Reshaping a nanobody against a cyanobacterial nucleotidyltransferase domain

The target is a nucleotidyltransferase domain-containing protein from Pseudanabaena cinerea.

Target sequence: MESKVLLQRIKEIVYEIEPTAQIFLYGSRARANARPDSDWDILILVDGVVNPSRRDRLRHQIYEIEWETGEVICSIIRSRQEWNTPRFQQTPFSKSIEKEAILL

Starting nanobody, numbered sequentially rather than by an antibody scheme: EVQLVESGGGLVQAGGSLRLSCAASGSISSVDGSGWYRQAPGKQRVVVASINELLGIFYSNSVKGRFTISRDNAKNTVYLQMNSLKPEDTAVYYCWLVYGRLRDYWGQGTQVTVSS

Predicted structure:
């Protein structure tokens, strides 16, 4: 599947469930050094509390895309409010994402 | 620090049109993305339309075919042309930009009210 077609599909599915979301690609696919079999690393920032039910709904829809396409999509779902705190922005993970993340 | 100022909101009858503008205090030619969200009374702020470098233009299903997002880099301005407005389009409309990865800016919002 064409990379842009896959990413557009992910964006559409996420917005059907989480219209507040901001969605980012990171990892090797964002750095343009991915192997053909590399995972798709996706960060999803949403408003409000991220409880297990909310996370599971998104993961279920992403699993359906994986099943349809044979691609592996690794998603992280976080509160936008928590992500934007100074404390969280100091973490090694947040700093790594900031260097490479691409808005979808 | 980038500042965003929305304008063009107001009261309009159903079926009418409005054009929202979002003026940025800095260059928008280097942004990773730009767009519009809206927040109806008592509801969460939701995406309306966006432009990003990777995927191009996106519209929520509720506005496809009626709204058009555009950019004028020379004027550092993002636009939302809203046609065939409906009462359910009533909301505060917010402009946003993303400069660099994960660094976003929001405007103060402009009220759009669509009467029946």
């Amino acid at each position: 599947m064409e990379s842009k077609v896959l990413l557009q599909r992910i964006k559409e599915i996420v917005y059907e469930i989480e219209p507040t979301a901001q969605i980012f690609l990171y990892g090797s696919r964002a750095r343009a050094n991915a192997r053909p079999d590399s995972d798709w690393d996706i960060l999803i920032l949403v408003d409000g509390v991220v409880n297990p039910s909310r996370r599971d709904r998104l993961r279920h829809q992403i699993y359906e895309i994986e099943w349809e396409t044979g691609e592996v999509i690794c998603s992280i779902i976080r509160s936008r409010q928590e992500w934007n705190t100074p404390r969280f922005q100091q973490t090694p993970f947040s700093k790594s994402i900031e260097k490479e993340a691409i808005l979808l | 620090e980038v500042q965003l100022v929305e304008s063009g909101g107001g009261l309009v009858q159903a079926g009418g049109s409005l054009r929202l503008s979002c003026a940025a205090s800095g260059s928008i030619s280097s942004v990773d993305g730009s767009g519009w969200y809206r927040q109806a009374p008592g509801k969460q702020r939701v995406v309306v339309a966006s432009i990003n470098e990777l995927l191009g233009i996106f519209y929520s299903n509720s506005v496809k075919g009626r709204f058009t997002i555009s950019r004028d880099n020379a004027k550092n301005t993002v636009y939302l042309q809203m046609n065939s407005l409906k009462p359910e389009d009533t909301a505060v409309y917010y402009c946003w930009l993303v400069y660099g990865r994960l660094r976003d800016y929001w405007g103060q919002g402009t009220q759009v009210t669509v009467s029946s």

Nothing here is measured in a lab: the structures and the effect of every replacement are computed predictions.

The first design makes the replacement R101M in CDR3 and is expected to be a weaker binder than the start. Binder R101 lies against target E98, K99 and A101 and hydrogen-bonds to the backbone of A101. Methionine keeps a long side chain but gives up the charged, hydrogen-bonding tip, which may be the cost, although the new complex is too uncertain to interpret. The starting nanobody remains the running best.

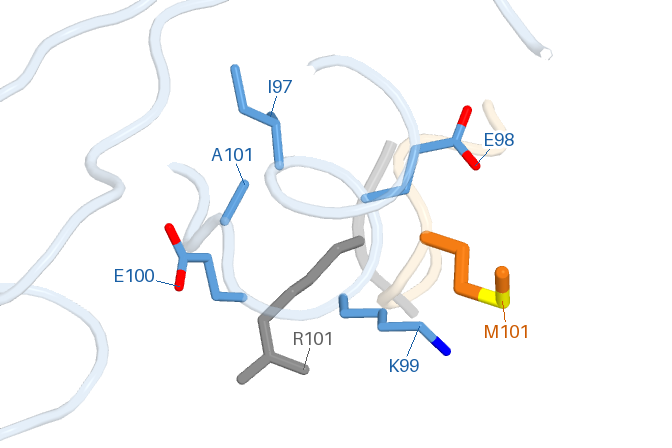
R101M beside target residues I97 to A101, with the old side chain in gray, the new one in orange and the target's residues in blue. Only one of the repeated predictions is pictured each time, with dashes for its possible hydrogen bonds; a bond that most other predictions lack is treated as absent in the text.

Next comes G100R, also in CDR3, and this design is expected to be a stronger binder. Neither glycine nor arginine holds a consistent contact with the target at this stage. Elsewhere, binder V47 gains packing against target P19 and binder W96 against target Q22, while binder R101 loses its packing against target A101. The benefit may be indirect, perhaps because removing a glycine limits the loop's flexibility. G100R is carried forward.

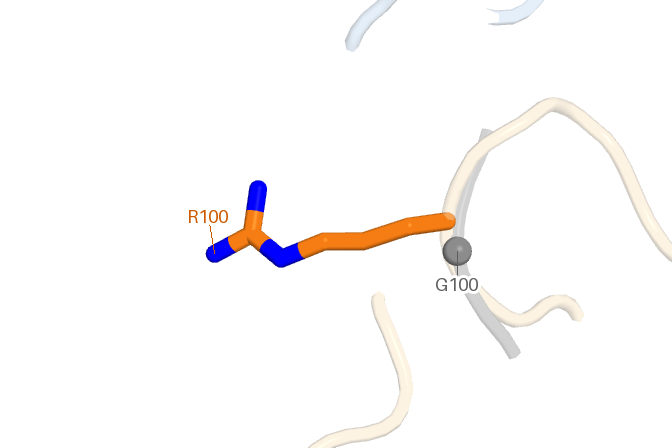
G100R, with no target residue near enough to be drawn.

With F58V in CDR2, the design is expected to be a much weaker binder than the running best. The binder's phenylalanine rests on K11 and Y15, one turn apart on a target helix. The variant cannot be placed reliably, but valine is probably too short to cover both the lysine's hydrocarbon stem and the tyrosine ring. F58 stays.

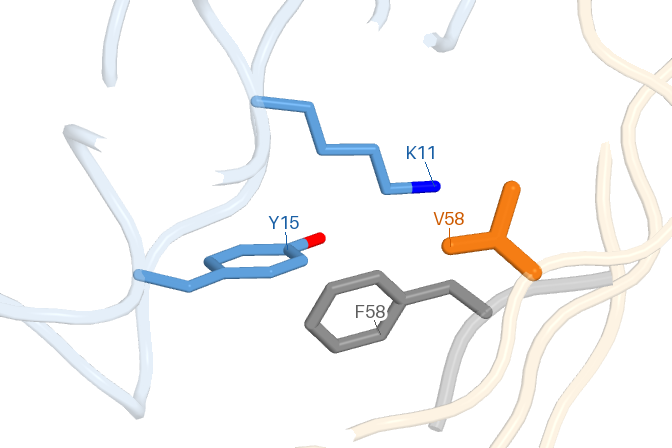
F58V beside target K11 and Y15.

L55R, in the same loop, gives what is expected to be a far weaker binder. Binder L55 sits among K4 and L7 of the target helix and L104 of the target's last strand. No dependable structure emerges for the arginine variant; a likely difficulty is that it brings a positive charge up to two leucines and a lysine. The replacement is dropped.

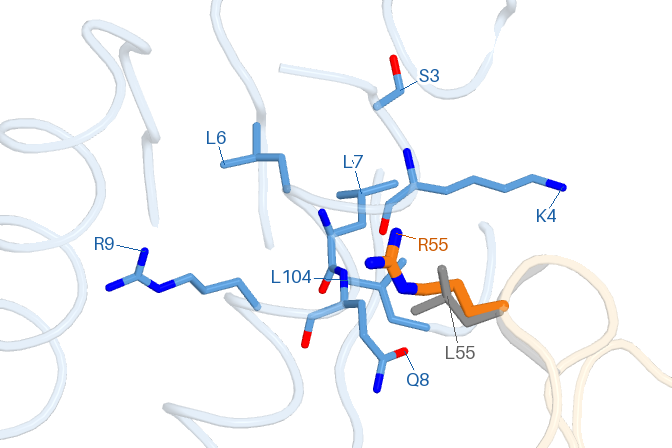
L55R, with the variant laid onto the earlier design's pose, near target residues including K4, L7, Q8 and L104.

The design with L55F is also expected to be a much weaker binder. Phenylalanine preserves the hydrophobic character that leucine presents to target K4, L7 and L104, but is larger and flatter. Its own contacts are uncertain, so it is only an inference that this site selects for shape as well as hydrophobicity. The running best keeps its leucine.

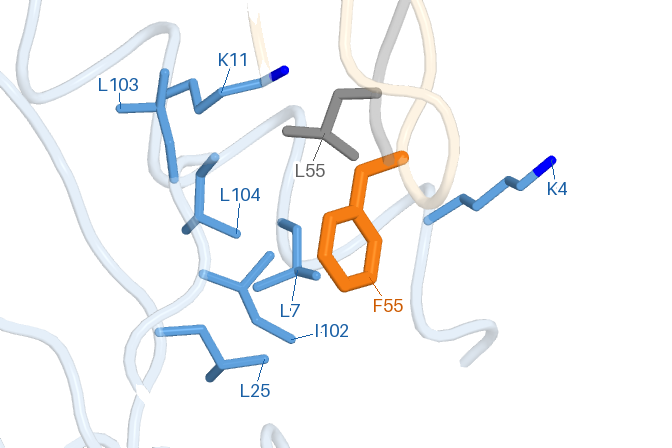
L55F among target residues including K4, L7, K11 and L104.

N52T in CDR2 produces a design expected to be a stronger binder. The binder's asparagine touches target L103 and L104 and hydrogen-bonds to the L104 backbone. Threonine keeps both packing contacts and loses the hydrogen bond. Its compact, methyl-bearing side chain may suit the two leucines better, and a hydrogen bond can be worth little when its partners must shed water to form it. N52T joins G100R in the running best.

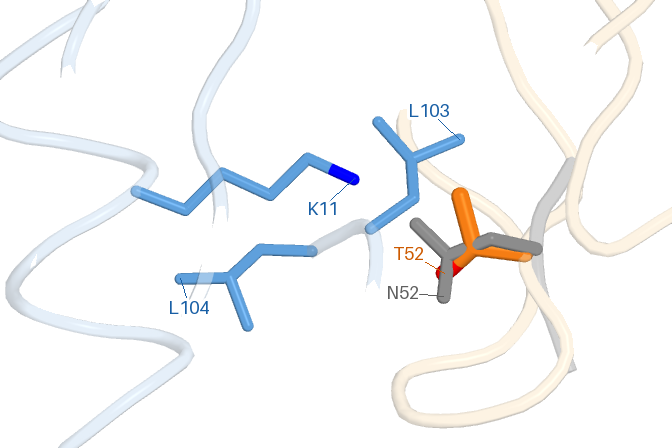
N52T beside target K11, L103 and L104.

After L54D, two positions along, the nanobody is expected to be a far weaker binder. Binder L54 makes a hydrophobic contact with I102 on the target's last strand. The prediction does not settle on an arrangement for the variant, but aspartate would plausibly remove that packing and leave a charge against a nonpolar side chain. L54 is retained.

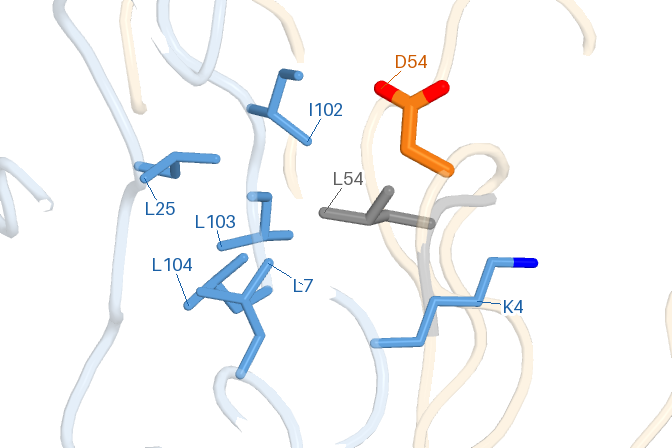
L54D near target residues including L7, L25, I102 and L104.

L55F is now tried with T52 in place, and the result is again expected to be a much weaker binder. In the running best, binder L55 contacts target K4, L7, K11 and L104, whereas the phenylalanine variant still has no trustworthy placement. The nearby threonine does not appear to make room for a ring, and L55 stays.

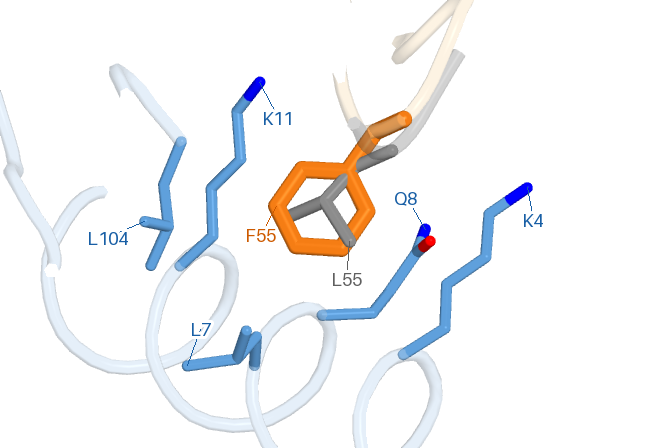
L55F beside target K4, L7, Q8, K11 and L104.

The design carrying V98Q in CDR3 is expected to be a stronger binder. The binder's valine reaches only target L103, while glutamine keeps that contact and extends to F24 on another target strand. The gain seems to come from reach: although its tip is polar, glutamine can lay its methylene groups and flat amide against nonpolar neighbours. V98Q is carried forward.

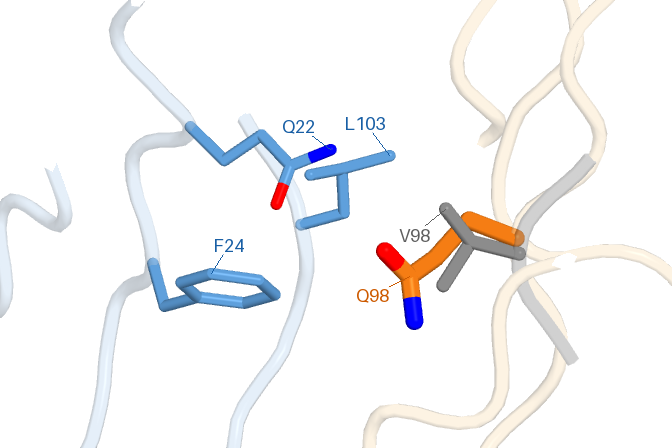
V98Q beside target Q22, F24 and L103.

S50N/L55V/F58G changes three CDR2 residues together, and the design is expected to be a far weaker binder. Binder S50 only grazes target K11, whereas asparagine hydrogen-bonds to both K11 and Y15. Valine at 55 keeps target L7, K11 and L104 but loses K4, and glycine at 58 gives up target Y15 and nearly all contact with K11. Elsewhere, binder L54 gains target L7 and L25, and binder K64 forms a salt bridge with target E12. However, binder Y37 loses its hydrogen bond to the target A21 backbone, and binder L102 loses target I97.

Removing the ring at 58 is a reasonable suspect given F58V, but the three effects cannot be separated. The new contacts do not make up for what is lost, and none of these replacements is kept.

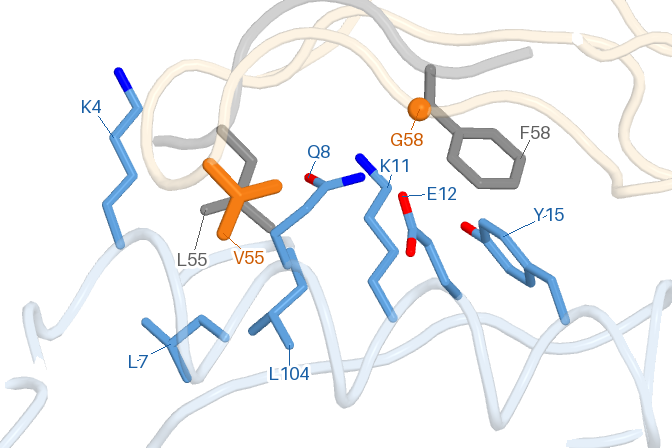
L55V and F58G near target residues including K4, L7, K11, Y15 and L104.

G33P in CDR1 yields a design expected to be a much weaker binder. The binder's glycine just brushes target L103, and proline packs against it. Binder R101 also gains contact with target E100 and A101, including a hydrogen bond to the A101 backbone. These contacts do not explain the outcome. One possibility is that the nanobody needs a backbone shape here that proline cannot adopt. G33 remains.

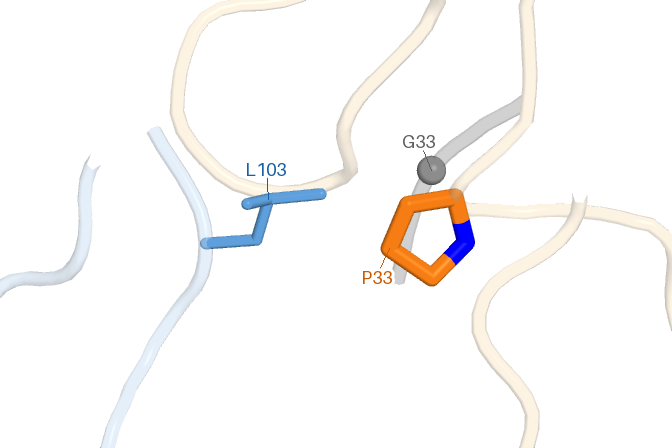
G33P beside target L103.

With L102P in CDR3, the nanobody is expected to be a weaker binder. Binder L102 covers a hydrophobic patch formed by target F24, W83 and I97. Proline makes no lasting target contact, and binder Q98 loses its contact with F24 as well. Leaving this patch uncovered is the likely cost, and the running best is unchanged.

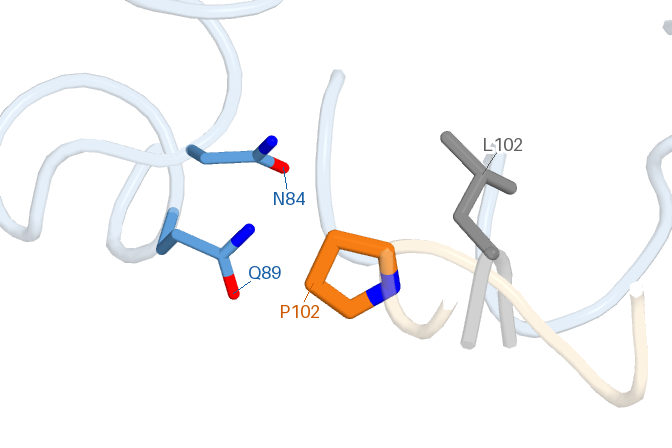
L102P, with the old binder laid onto the new pose, near target N84 and Q89.

The CDR3 combination Y99K/R101L/L102P gives a design expected to be a stronger binder. Binder position 99 has no consistent target contact as either tyrosine or lysine. Binder R101, which by now lies against target E98 and forms a salt bridge with it, becomes a leucine touching target F24, W83 and E98. Binder position 102, now proline, leaves the hydrophobic patch and rests on target E98.

Leucine at 101 thus appears to take over much of the job of the old leucine at 102, which would explain why a proline that is unfavorable alone is acceptable here. Neither R101L nor Y99K is tested alone, so the credit belongs to the combination, and all three enter the running best.

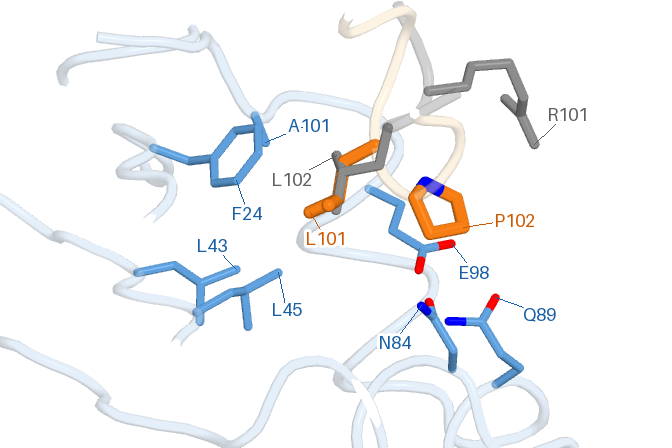
L102P and R101L near target residues including F24, L43, L45 and E98.

S34A in CDR1 is expected to leave the nanobody about as strong a binder as the running best. Neither serine nor alanine engages the target consistently, so the hydroxyl seems to matter little to the interface. The replacement is not adopted.

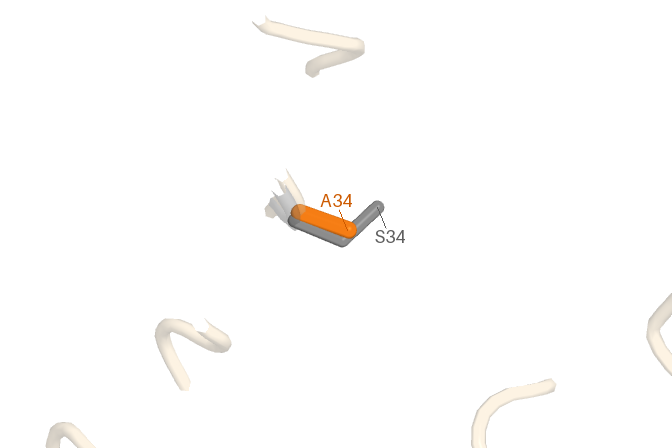
S34A, with no target residue close enough to show.

The design with S30K, also in CDR1, is expected to be neither a noticeably stronger nor a noticeably weaker binder. This position has no stable target contact before or after, and the added charge probably faces solvent. S30 stays.

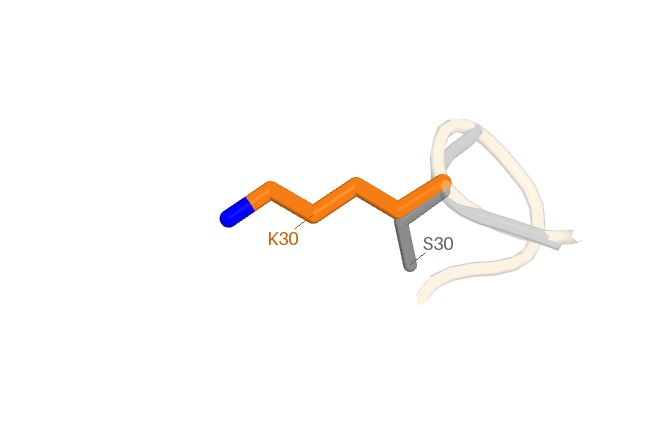
S30K, with no target residue within drawing range.

R100D/L101N/D104Q in CDR3 makes a design expected to be a weaker binder. In the running best, binder R100 now lies along target K99 and hydrogen-bonds to the target backbone at E98 and K99; aspartate keeps none of this. Asparagine at 101 retains target E98 and adds packing and a backbone hydrogen bond at target A101, but abandons F24 and W83. Glutamine at 104 packs against target Q22, where aspartate only skims Q22 and R80.

Around them, binder Q98 and the backbone of binder P102 gain hydrogen bonds to target Q22, P102 shifts from target E98 to F24, and binder W96 loses Q22. The added polar contacts apparently fail to repay the lost arginine contacts and leucine packing, though no single replacement can be blamed. The set is dropped.

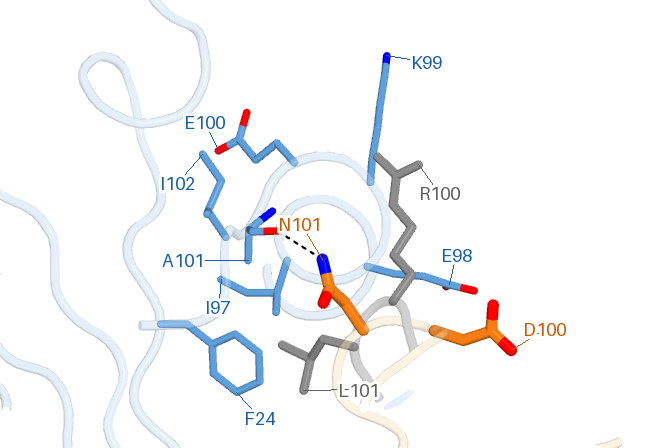
L101N and R100D near target F24 and I97 to I102.

The best design overall carries N52T/V98Q/Y99K/G100R/R101L/L102P. It is expected to be a much stronger binder than the start, and its interface is predicted with confidence.

Final sequence: EVQLVESGGGLVQAGGSLRLSCAASGSISSVDGSGWYRQAPGKQRVVVASITELLGIFYSNSVKGRFTISRDNAKNTVYLQMNSLKPEDTAVYYCWLQKRLPRDYWGQGTQVTVSS

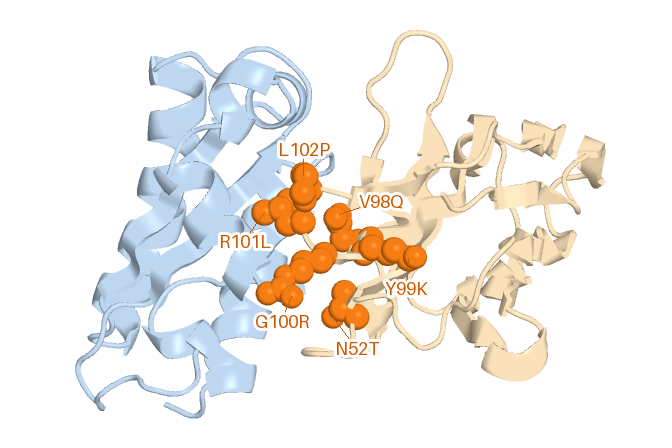
The whole final complex, with the target in pale blue, the binder in pale orange and the side chains that differ from the start as orange spheres.

Against this target, the predictions favor closely fitted, largely nonpolar side chains in CDR2. Binder position 58 does best with an aromatic ring across target K11 and Y15, position 55 with leucine among target K4, L7 and L104, position 54 with leucine on target I102, and position 52 with threonine on target L103 and L104. Binder framework residues Y37, Q44, V46 and V47 meet the target from P19 to Q22, partly through hydrogen bonds to its backbone, and binder W96 lies on target Q22 and L103, although no replacement tests these positions.

In CDR3, the predictions favor glutamine at 98 to reach target F24, arginine at 100 to meet the target backbone at E98 and K99, and a leucine covering target F24 and W83, supplied in the best design from position 101. They disfavor charge at binder positions 54 and 55, a phenyl ring at 55, a small residue at 58, proline at 33, and changes that take leucine off the F24 and W83 patch without supplying another. Binder positions 30 and 34 tolerate the replacements tried. Designs that trade hydrophobic packing for extra hydrogen bonds are expected to be weaker binders here.